Mutating a nanobody against a winged helix-turn-helix regulator

The target, a winged helix-turn-helix transcriptional regulator from Cupriavidus: MVVQKREARAATALITHTLKIVSDGWALMVVAEALAGTCRFGTFQRNIGIATNVLTARLRVLVEHGILEMRSCPDRRDWHEYHLTDKGRALAPVIKALRNWVGQHVENDQALKETGIFTRRR

The starting binder, a nanobody: QVQLQESGGGLVQAGGSLRLSCAASAALSDFARVGWYRQAPGKERAAAAAASYGGRTEAADSVKGRFTISRDNAKNTVYLQMNSLKPEDTAVYYCAASRWDDEGYAYWGQGTQVTVSS

In silico complex, binder last:
């Protein structure tokens, strides 16, 4: 009983911590865009359709938690890019599971497919 | 109207050290990235070092292992520790900063002269 209660408390704490990082659709969309190769602020903003202040807040949290890191642009050393860390890339299965779940359980919702959530990369 | 002010430049002998400071008029948390650039006589301004908000640092190949950039958020100050200085490090050094939505550095200091004598 004590072991089971301790394990449940630890699992809840882990989920709660994760949700502080990726708790909304904007944070997950930023991670999904980064997994698809997006690395610059303007490209994130355009591809996601996200307001500047909201994107800034999400990038800051993702950088603070080591999901993204900033690097110099290879061609323009005075420019910066946002790249997934190894920790951030480990969210790829989470993104894949969300896409699979939607594709399996909401596949006849053509409005969702047409909003670009699953077709943006085309 | 962010202002960046460099200090700590001067004349130093080869092999010596200097620490440059850059005081910002805004909180350093407002900047996604800060950096140091240098312009040697007759050369274009080039990146020397950069520090991202999350703690990642980068340095140009010519200064790797010798220059270290750091941030002190409590003092709104960026530092460049320069060790093992060489005459080719002689340049005007500029502090630069970019906000999260800037594509590159939008804020620049006026520069501080570093002269390394042999």
């Amino acid at each position: 009983m004590v072991v089971q209660k301790r394990e449940a408390r630890a699992a809840t704490a882990l989920i709660t911590h994760t949700l502080k990082i990726v708790s909304d659709g904007w944070a997950l969309m930023v991670v999904a865009e980064a997994l698809a190769g997006t690395c610059r602020f303007g490209t994130f903003q355009r591809n996601i359709g996200i307001a500047t202040n909201v994107l800034t807040a999400r990038l800051r949290v993702l950088v603070e938690h080591g999901i993204l890191e900033m690097r110099s642009c290879p061609d323009r050393r005075d420019w910066h890019e946002y790249h997934l860390t190894d920790k951030g890339r480990a969210l790829a299965p989470v993104i894949k599971a969300l896409r699979n779940w939607v594709g399996q359980h909401v596949e006849n919702d053509q409005a969702l497919k047409e909003t670009g959530i699953f077709t943006r990369r085309r | 109207q962010v202002q960046l002010q460099e200090s700590g430049g001067g004349l130093v002998q080869a092999g010596g050290s200097l620490r440059l400071s850059c005081a910002a008029s805004a909180a350093l948390s407002d900047f996604a990235r800060v950096g140091w650039y240098r312009q040697a006589p007759g050369k274009e301004r080039a990146a020397a070092a950069a520090a991202s908000y999350g703690g990642r640092t980068e340095a140009a190949d010519s200064v790797k292992g010798r220059f270290t950039i750091s941030r002190d958020n409590a003092k709104n100050t960026v530092y460049l520790q320069m060790n093992s200085l060489k005459p080719e490090d002689t340049a005007v050094y500029y502090c630069a900063a970019s906000r999260w939505d800037d594509e590159g550095y939008a804020y620049w200091g006026q520069g501080t002269q570093v002269t390394v004598s042999s």

The site spanned helical target residues, including Phe41 and the stretch from Thr52 to Glu64, and two strands, one carrying Glu69 to Ser72 and the other His80 and Tyr82. A loop bearing Arg77, Asp78 and Trp79 joined the strands. The binder's CDR1 and CDR2 lay mainly along the first strand, while CDR3 reached the helices, the second strand and the loop. Both chains are numbered sequentially, without an antibody numbering scheme.

All structures and binding effects described here were computed, and nothing was measured. Each step made one binder mutation in the template, the best design up to that point, and was compared with it.

The first step, p.Asp101Asn in CDR3, left predicted binding unchanged. Asparagine rested against the target's Phe41 and Thr52 just as aspartate had, although a few CDR1 and CDR2 contacts dropped away. The two side chains have nearly the same shape, so the negative charge appeared dispensable. The starting design remained the template.

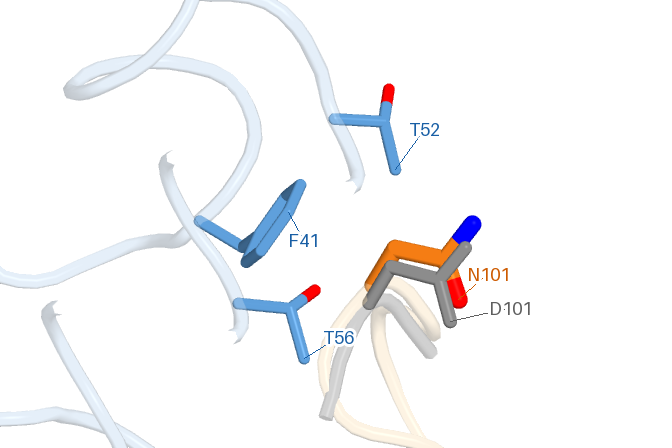
The p.Asp101Asn mutation beside target Phe41, Thr52 and Thr56, with the old side chain gray, the new one orange and target residues blue. Each close-up shows one of several predicted models, with close polar atoms joined by dashes; some don't hold up in repeat predictions, and the text doesn't count them.

With p.Arg56Trp in CDR2, predicted binding was reduced. Arginine had lain along the target's Glu69 and Arg71, forming a salt bridge with the former and a hydrogen bond to the Met70 backbone. The mutant could not be placed reliably, though a rigid indole may be too bulky for this strand surface. Arg56 stayed.

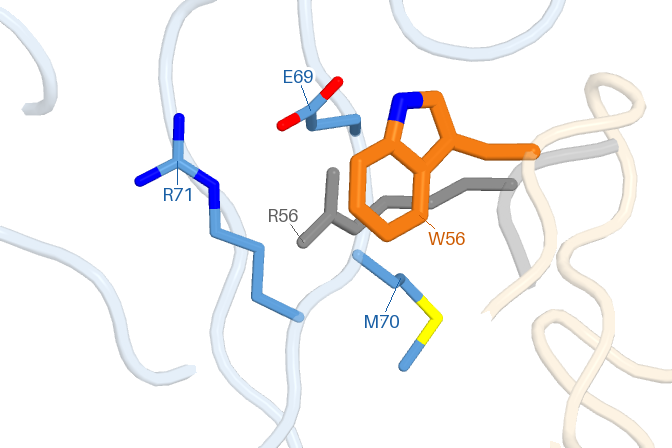
The p.Arg56Trp mutation with target Glu69, Met70 and Arg71.

The CDR3 mutation p.Tyr105Lys greatly reduced predicted binding and was discarded. Tyrosine had packed against the target's Asp78, whereas the lysine variant found no dependable binding arrangement. A positive charge near an aspartate might look attractive, but it apparently could not replace a flat ring.

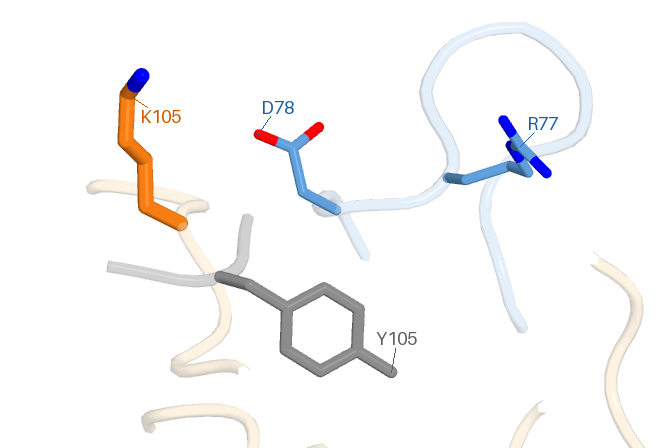
The p.Tyr105Lys mutation near target Arg77 and Asp78.

Next came p.Arg33Trp in CDR1, which reduced predicted binding. Arginine had touched the target's Met70, Ser72 and His80 and hydrogen-bonded to Ser72 and the Arg71 backbone. Tryptophan packed against Met70, Arg71 and His80 but made neither bond, and the binder's Ala32 lost contact with Met70. The position seemed to suit a slender, flexible donor, and arginine was kept.

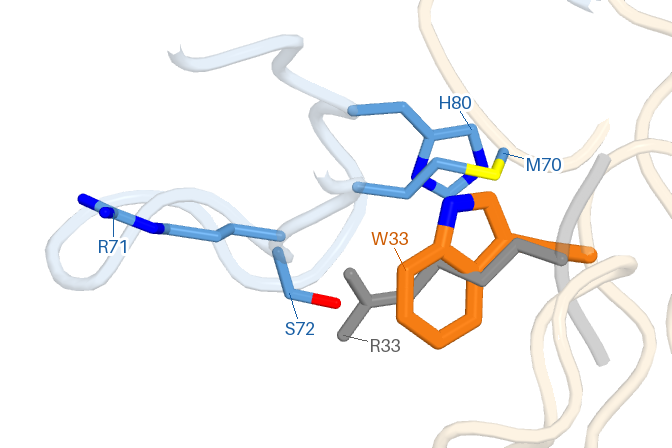
The p.Arg33Trp mutation among target Met70, Arg71, Ser72 and His80.

Predicted binding was unchanged by p.Ser52Gly in CDR2. Serine had leaned on the target's Met70 and hydrogen-bonded to its backbone, while glycine only grazed it. That bond evidently contributed little, but removing it brought no gain, so the template stood.

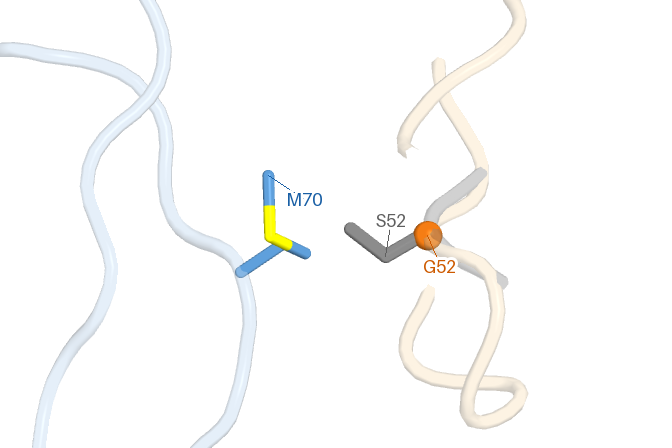
The p.Ser52Gly mutation next to target Met70.

Under p.Tyr105Thr, predicted binding was sharply reduced. The tyrosine's packing on target Asp78 gave way to a complex too uncertain to interpret. Threonine retains a hydroxyl but is short and branched, again suggesting that the ring was what mattered. It was not adopted.

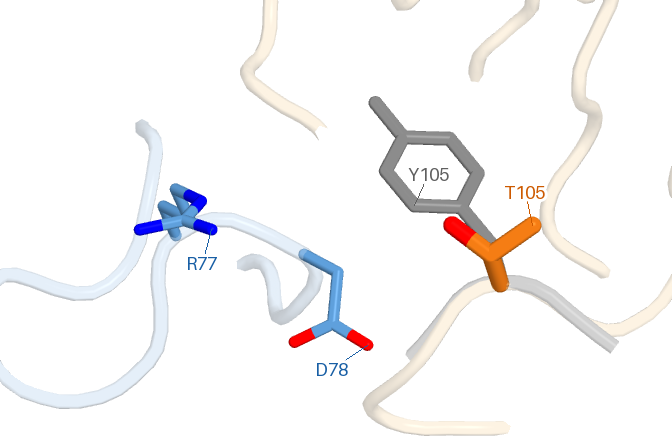
The p.Tyr105Thr mutation near target Arg77 and Asp78.

At the same position, p.Tyr105Phe left predicted binding essentially unchanged. Phenylalanine preserved the packing against target Asp78, and a hydrogen bond appeared between their backbones. Since it differs from tyrosine only by the hydroxyl, that group seemed unnecessary. With no clear gain, tyrosine remained.

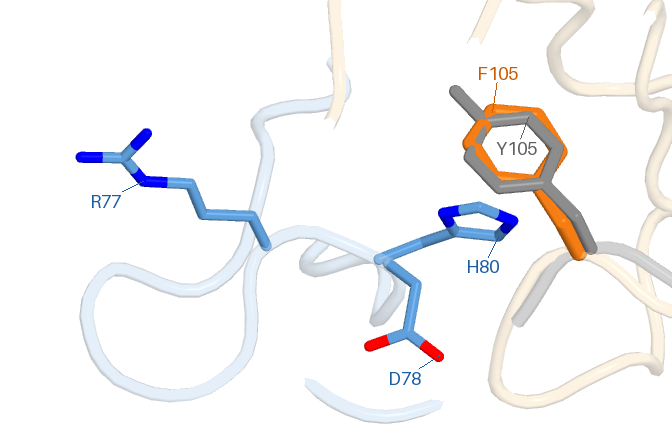
The p.Tyr105Phe mutation with target Arg77, Asp78 and His80.

Elsewhere in CDR3, p.Glu103Val reduced predicted binding. Glutamate had formed a salt bridge with the target's Arg40 and a hydrogen bond to the Gly42 backbone. Valine lost both and settled against Trp79, although its own backbone still paired with that of His80. Some CDR2 contacts also disappeared. Hydrophobic packing was probably a poor exchange for the carboxylate's polar bonds, and Glu103 was retained.

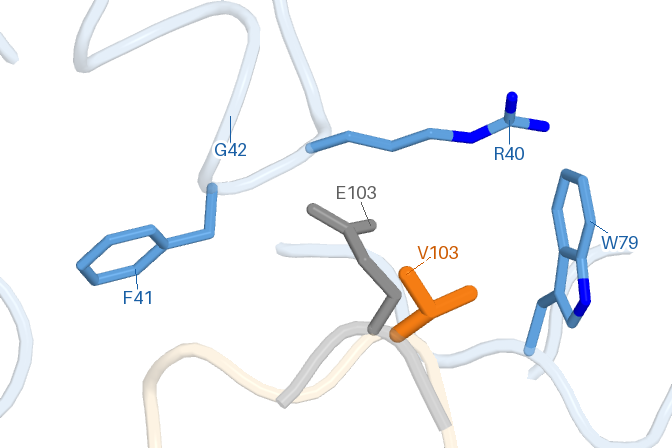
The p.Glu103Val mutation among target Arg40, Phe41, Gly42 and Trp79.

The charge reversal p.Arg56Asp left predicted binding about the same. Aspartate gave up arginine's contacts and put a negative charge near the target's Glu69, but also removed a positive one from beside Arg71. Meanwhile the binder's Asp102 gained contacts with target Arg40 and Phe41, perhaps compensating. The salt bridge was thus dispensable, making bulk the likelier problem with tryptophan. The template did not change.

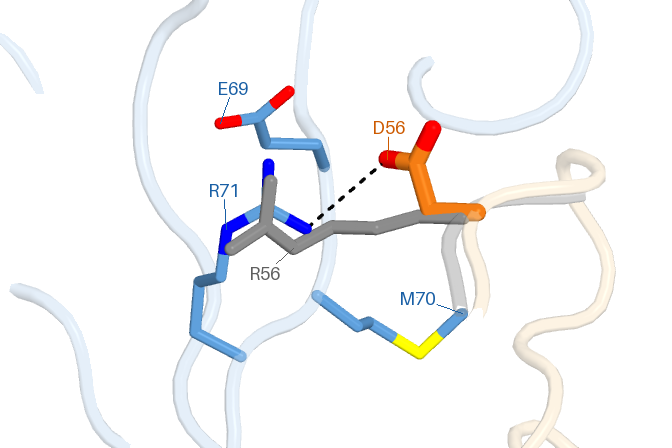
The p.Arg56Asp mutation with target Glu69, Met70 and Arg71.

In CDR1, p.Phe31Leu improved predicted binding. Neither residue touched the target consistently, and the only gain was packing between the binder's Glu103 and target Arg40. The contacts did not really explain the result, though a smaller hydrophobic residue may have let the loops settle differently. This design became the template.

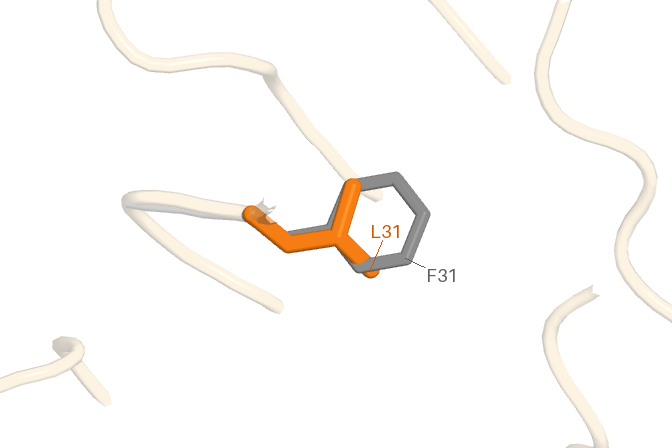
The p.Phe31Leu mutation, with no target residue close enough to be drawn.

Predicted binding was greatly reduced by p.Gly54Leu in CDR2. Glycine had just brushed the target's Val63, and with leucine no trustworthy complex emerged. There may have been no room for a side chain against this helix, or the loop may have needed a backbone shape that glycine adopts easily. Gly54 stayed.

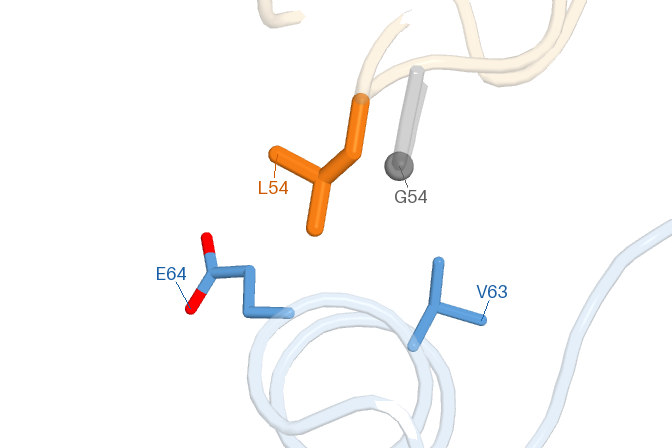
The p.Gly54Leu mutation beside target Val63 and Glu64.

The smaller substitution p.Gly54Val also reduced predicted binding greatly. In place of glycine's light contact with target Val63, valine skimmed Glu64, and the binder's Arg56 stopped packing on Glu69. Crowding or backbone strain would fit both substitutions, and this one too was dropped.

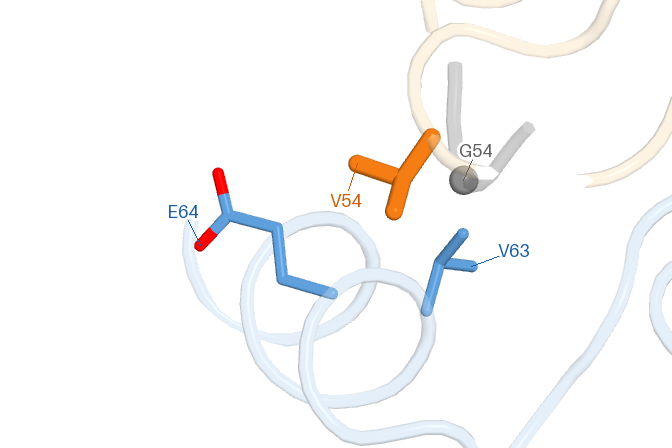
The p.Gly54Val mutation beside target Val63 and Glu64.

After p.Val34Tyr in CDR1, predicted binding was unchanged. Neither side chain had a lasting contact with the target, so the larger ring added no direct packing. The backbone of binder Glu103 gained a hydrogen bond to target Arg40 without evident benefit, and valine was kept.

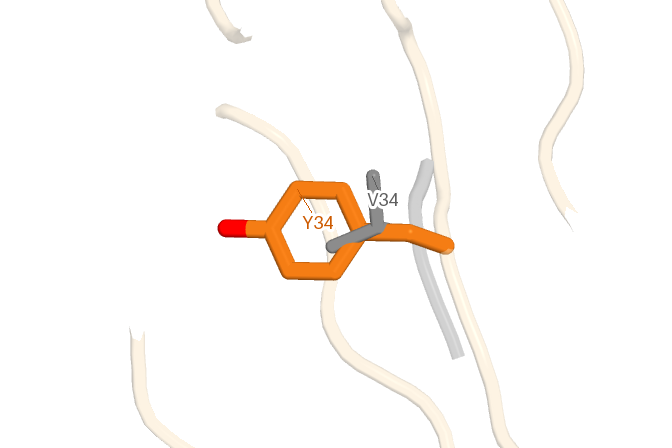
The p.Val34Tyr mutation, with no target residue near enough to show.

The mutation p.Tyr105Gln strongly reduced predicted binding. In this template, tyrosine packed against both Asp78 and His80 of the target and shared a backbone hydrogen bond with Asp78. The glutamine variant had no reliable placement, consistent with a flexible amide being unable to stand in for the ring. It was set aside.

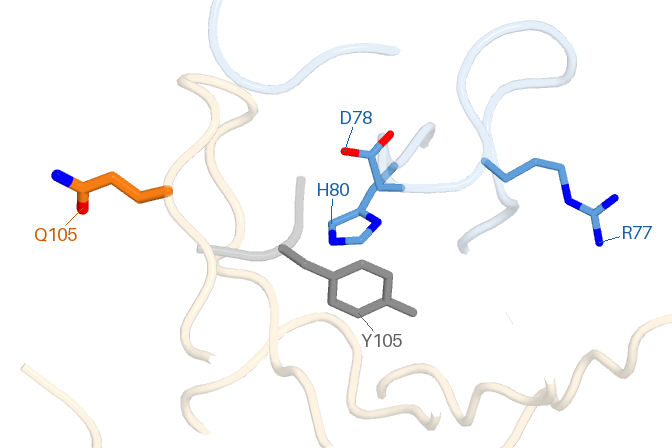
The p.Tyr105Gln variant laid onto the earlier design's pose, with target Arg77, Asp78 and His80.

With p.Ser29Phe in CDR1, predicted binding was effectively unchanged. The serine's backbone had hydrogen-bonded to the target's Arg60, whereas phenylalanine made no persistent contact, and binder Glu103 ceased packing on target Arg40. Neither interaction seemed essential. The template kept serine.

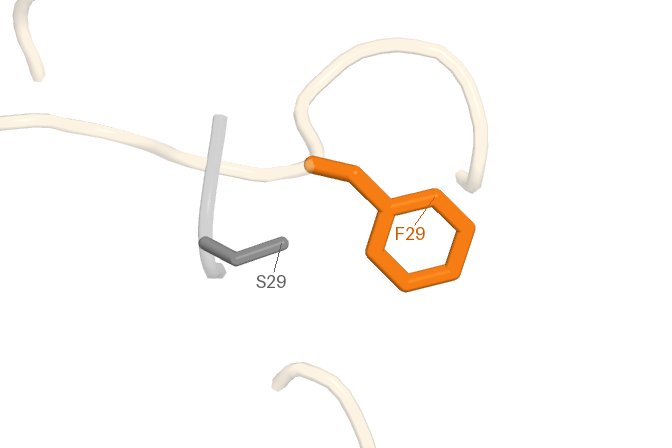
The p.Ser29Phe mutation, with the old binder laid onto the new pose and no target residue close enough to be drawn.

Predicted binding was severely reduced by p.Glu103Tyr. Glutamate had engaged the target's Arg40 and the backbones of Gly42 and His80, but the tyrosine variant yielded no credible complex. Like valine, tyrosine lacks the carboxylate, and its size may have added crowding. Glutamate stayed.

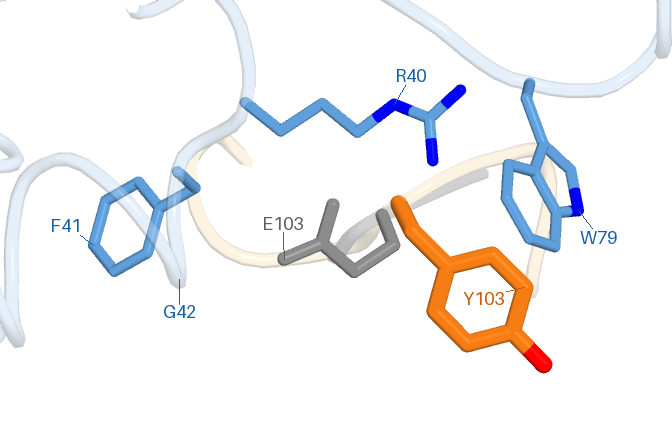
The p.Glu103Tyr mutation among target Arg40, Phe41, Gly42 and Trp79.

The conservative p.Arg33Lys left predicted binding unchanged. Lysine maintained the packing on target Met70 and the hydrogen bond to Ser72, while giving up arginine's contacts with His80. Set beside tryptophan, this suggested that a long, positively charged donor reaching Ser72 was sufficient. Arginine remained in the template.

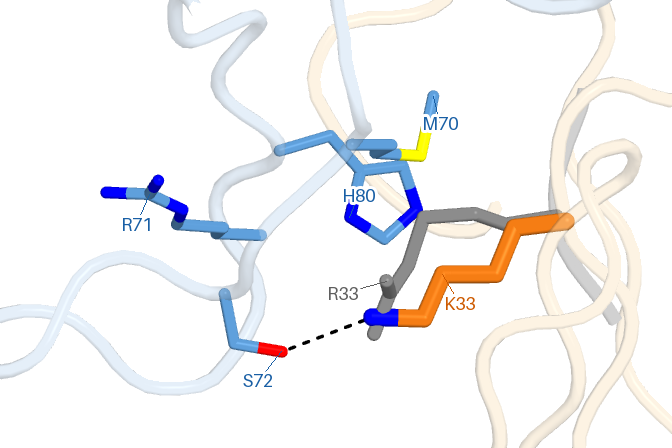
The p.Arg33Lys mutation among target Met70, Arg71, Ser72 and His80.

In CDR3, p.Gly104Gln greatly improved predicted binding. Glycine had made only glancing contact with the target's Asp78, Trp79 and His80. Glutamine packed against Trp79 and hydrogen-bonded to it, probably filling unused space with a side chain long enough to lie against the residue and polar enough to bond. The binder's Ser29 and Tyr53 lost their contacts with target Arg60, evidently an affordable cost. This design became the template.

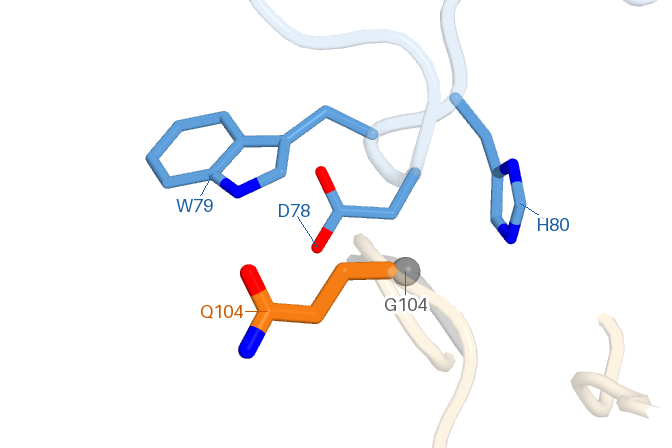
The p.Gly104Gln mutation with target Asp78, Trp79 and His80.

For p.Tyr105His, predicted binding was greatly reduced. Tyrosine had packed against the target's Asp78 and His80 and bonded to both through its backbone. Histidine merely brushed Trp79, and the binder's Ser52 and Glu58 lost their hydrogen bonds to the backbone of the first target strand. Aromaticity alone seemed insufficient, perhaps because imidazole is smaller and more polar than a benzene ring. Tyrosine was retained.

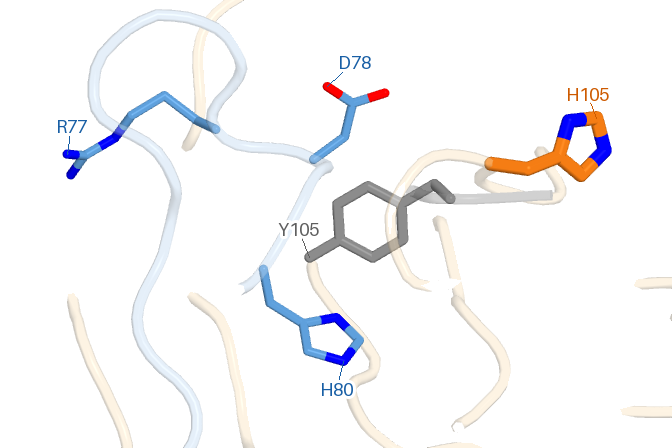
The p.Tyr105His mutation with target Arg77, Asp78 and His80.

The best design therefore carried p.Phe31Leu and p.Gly104Gln. Its predicted binding was greatly improved over the start, and its interface was modelled with confidence.

The final binder: QVQLQESGGGLVQAGGSLRLSCAASAALSDLARVGWYRQAPGKERAAAAAASYGGRTEAADSVKGRFTISRDNAKNTVYLQMNSLKPEDTAVYYCAASRWDDEQYAYWGQGTQVTVSS

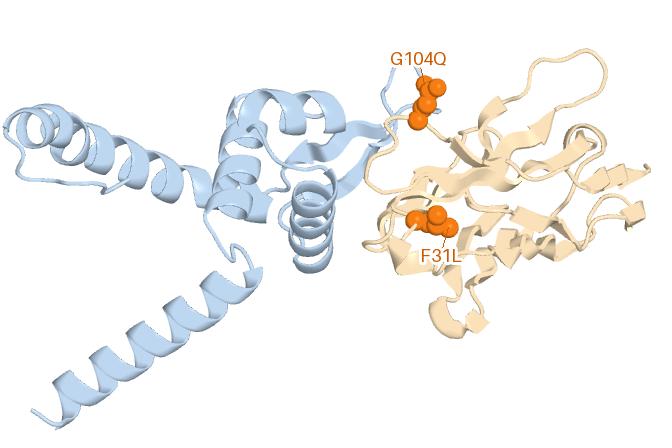
The whole final complex, with the target pale blue, the binder pale orange and the side chains that differ from the start shown as orange spheres.

Taken together, the predictions favored a binder whose CDR3 held the target's Asp78, Trp79 and His80. They called for tyrosine or phenylalanine at binder position 105, glutamine in preference to glycine at 104, and glutamate at 103. That glutamate still bonded to the Gly42 and His80 backbones in the final model, although its salt bridge to Arg40 no longer featured. Binder Trp100 packed on target Thr56, Leu59, Arg60, Val63 and Tyr82 and looked like a hydrophobic anchor, but was never mutated.

Outside CDR3, the predictions favored arginine or lysine at binder position 33, within reach of target Ser72, glycine at 54 beside the helix, and leucine over phenylalanine at 31, probably for indirect reasons. Binder positions 29, 34, 52 and 101 tolerated the substitutions tried, and 56 accepted either charge. The changes they disfavored were tryptophan at 33 or 56, branched hydrophobic side chains at 54, valine or tyrosine at 103, and loss of the six-membered aromatic ring at 105.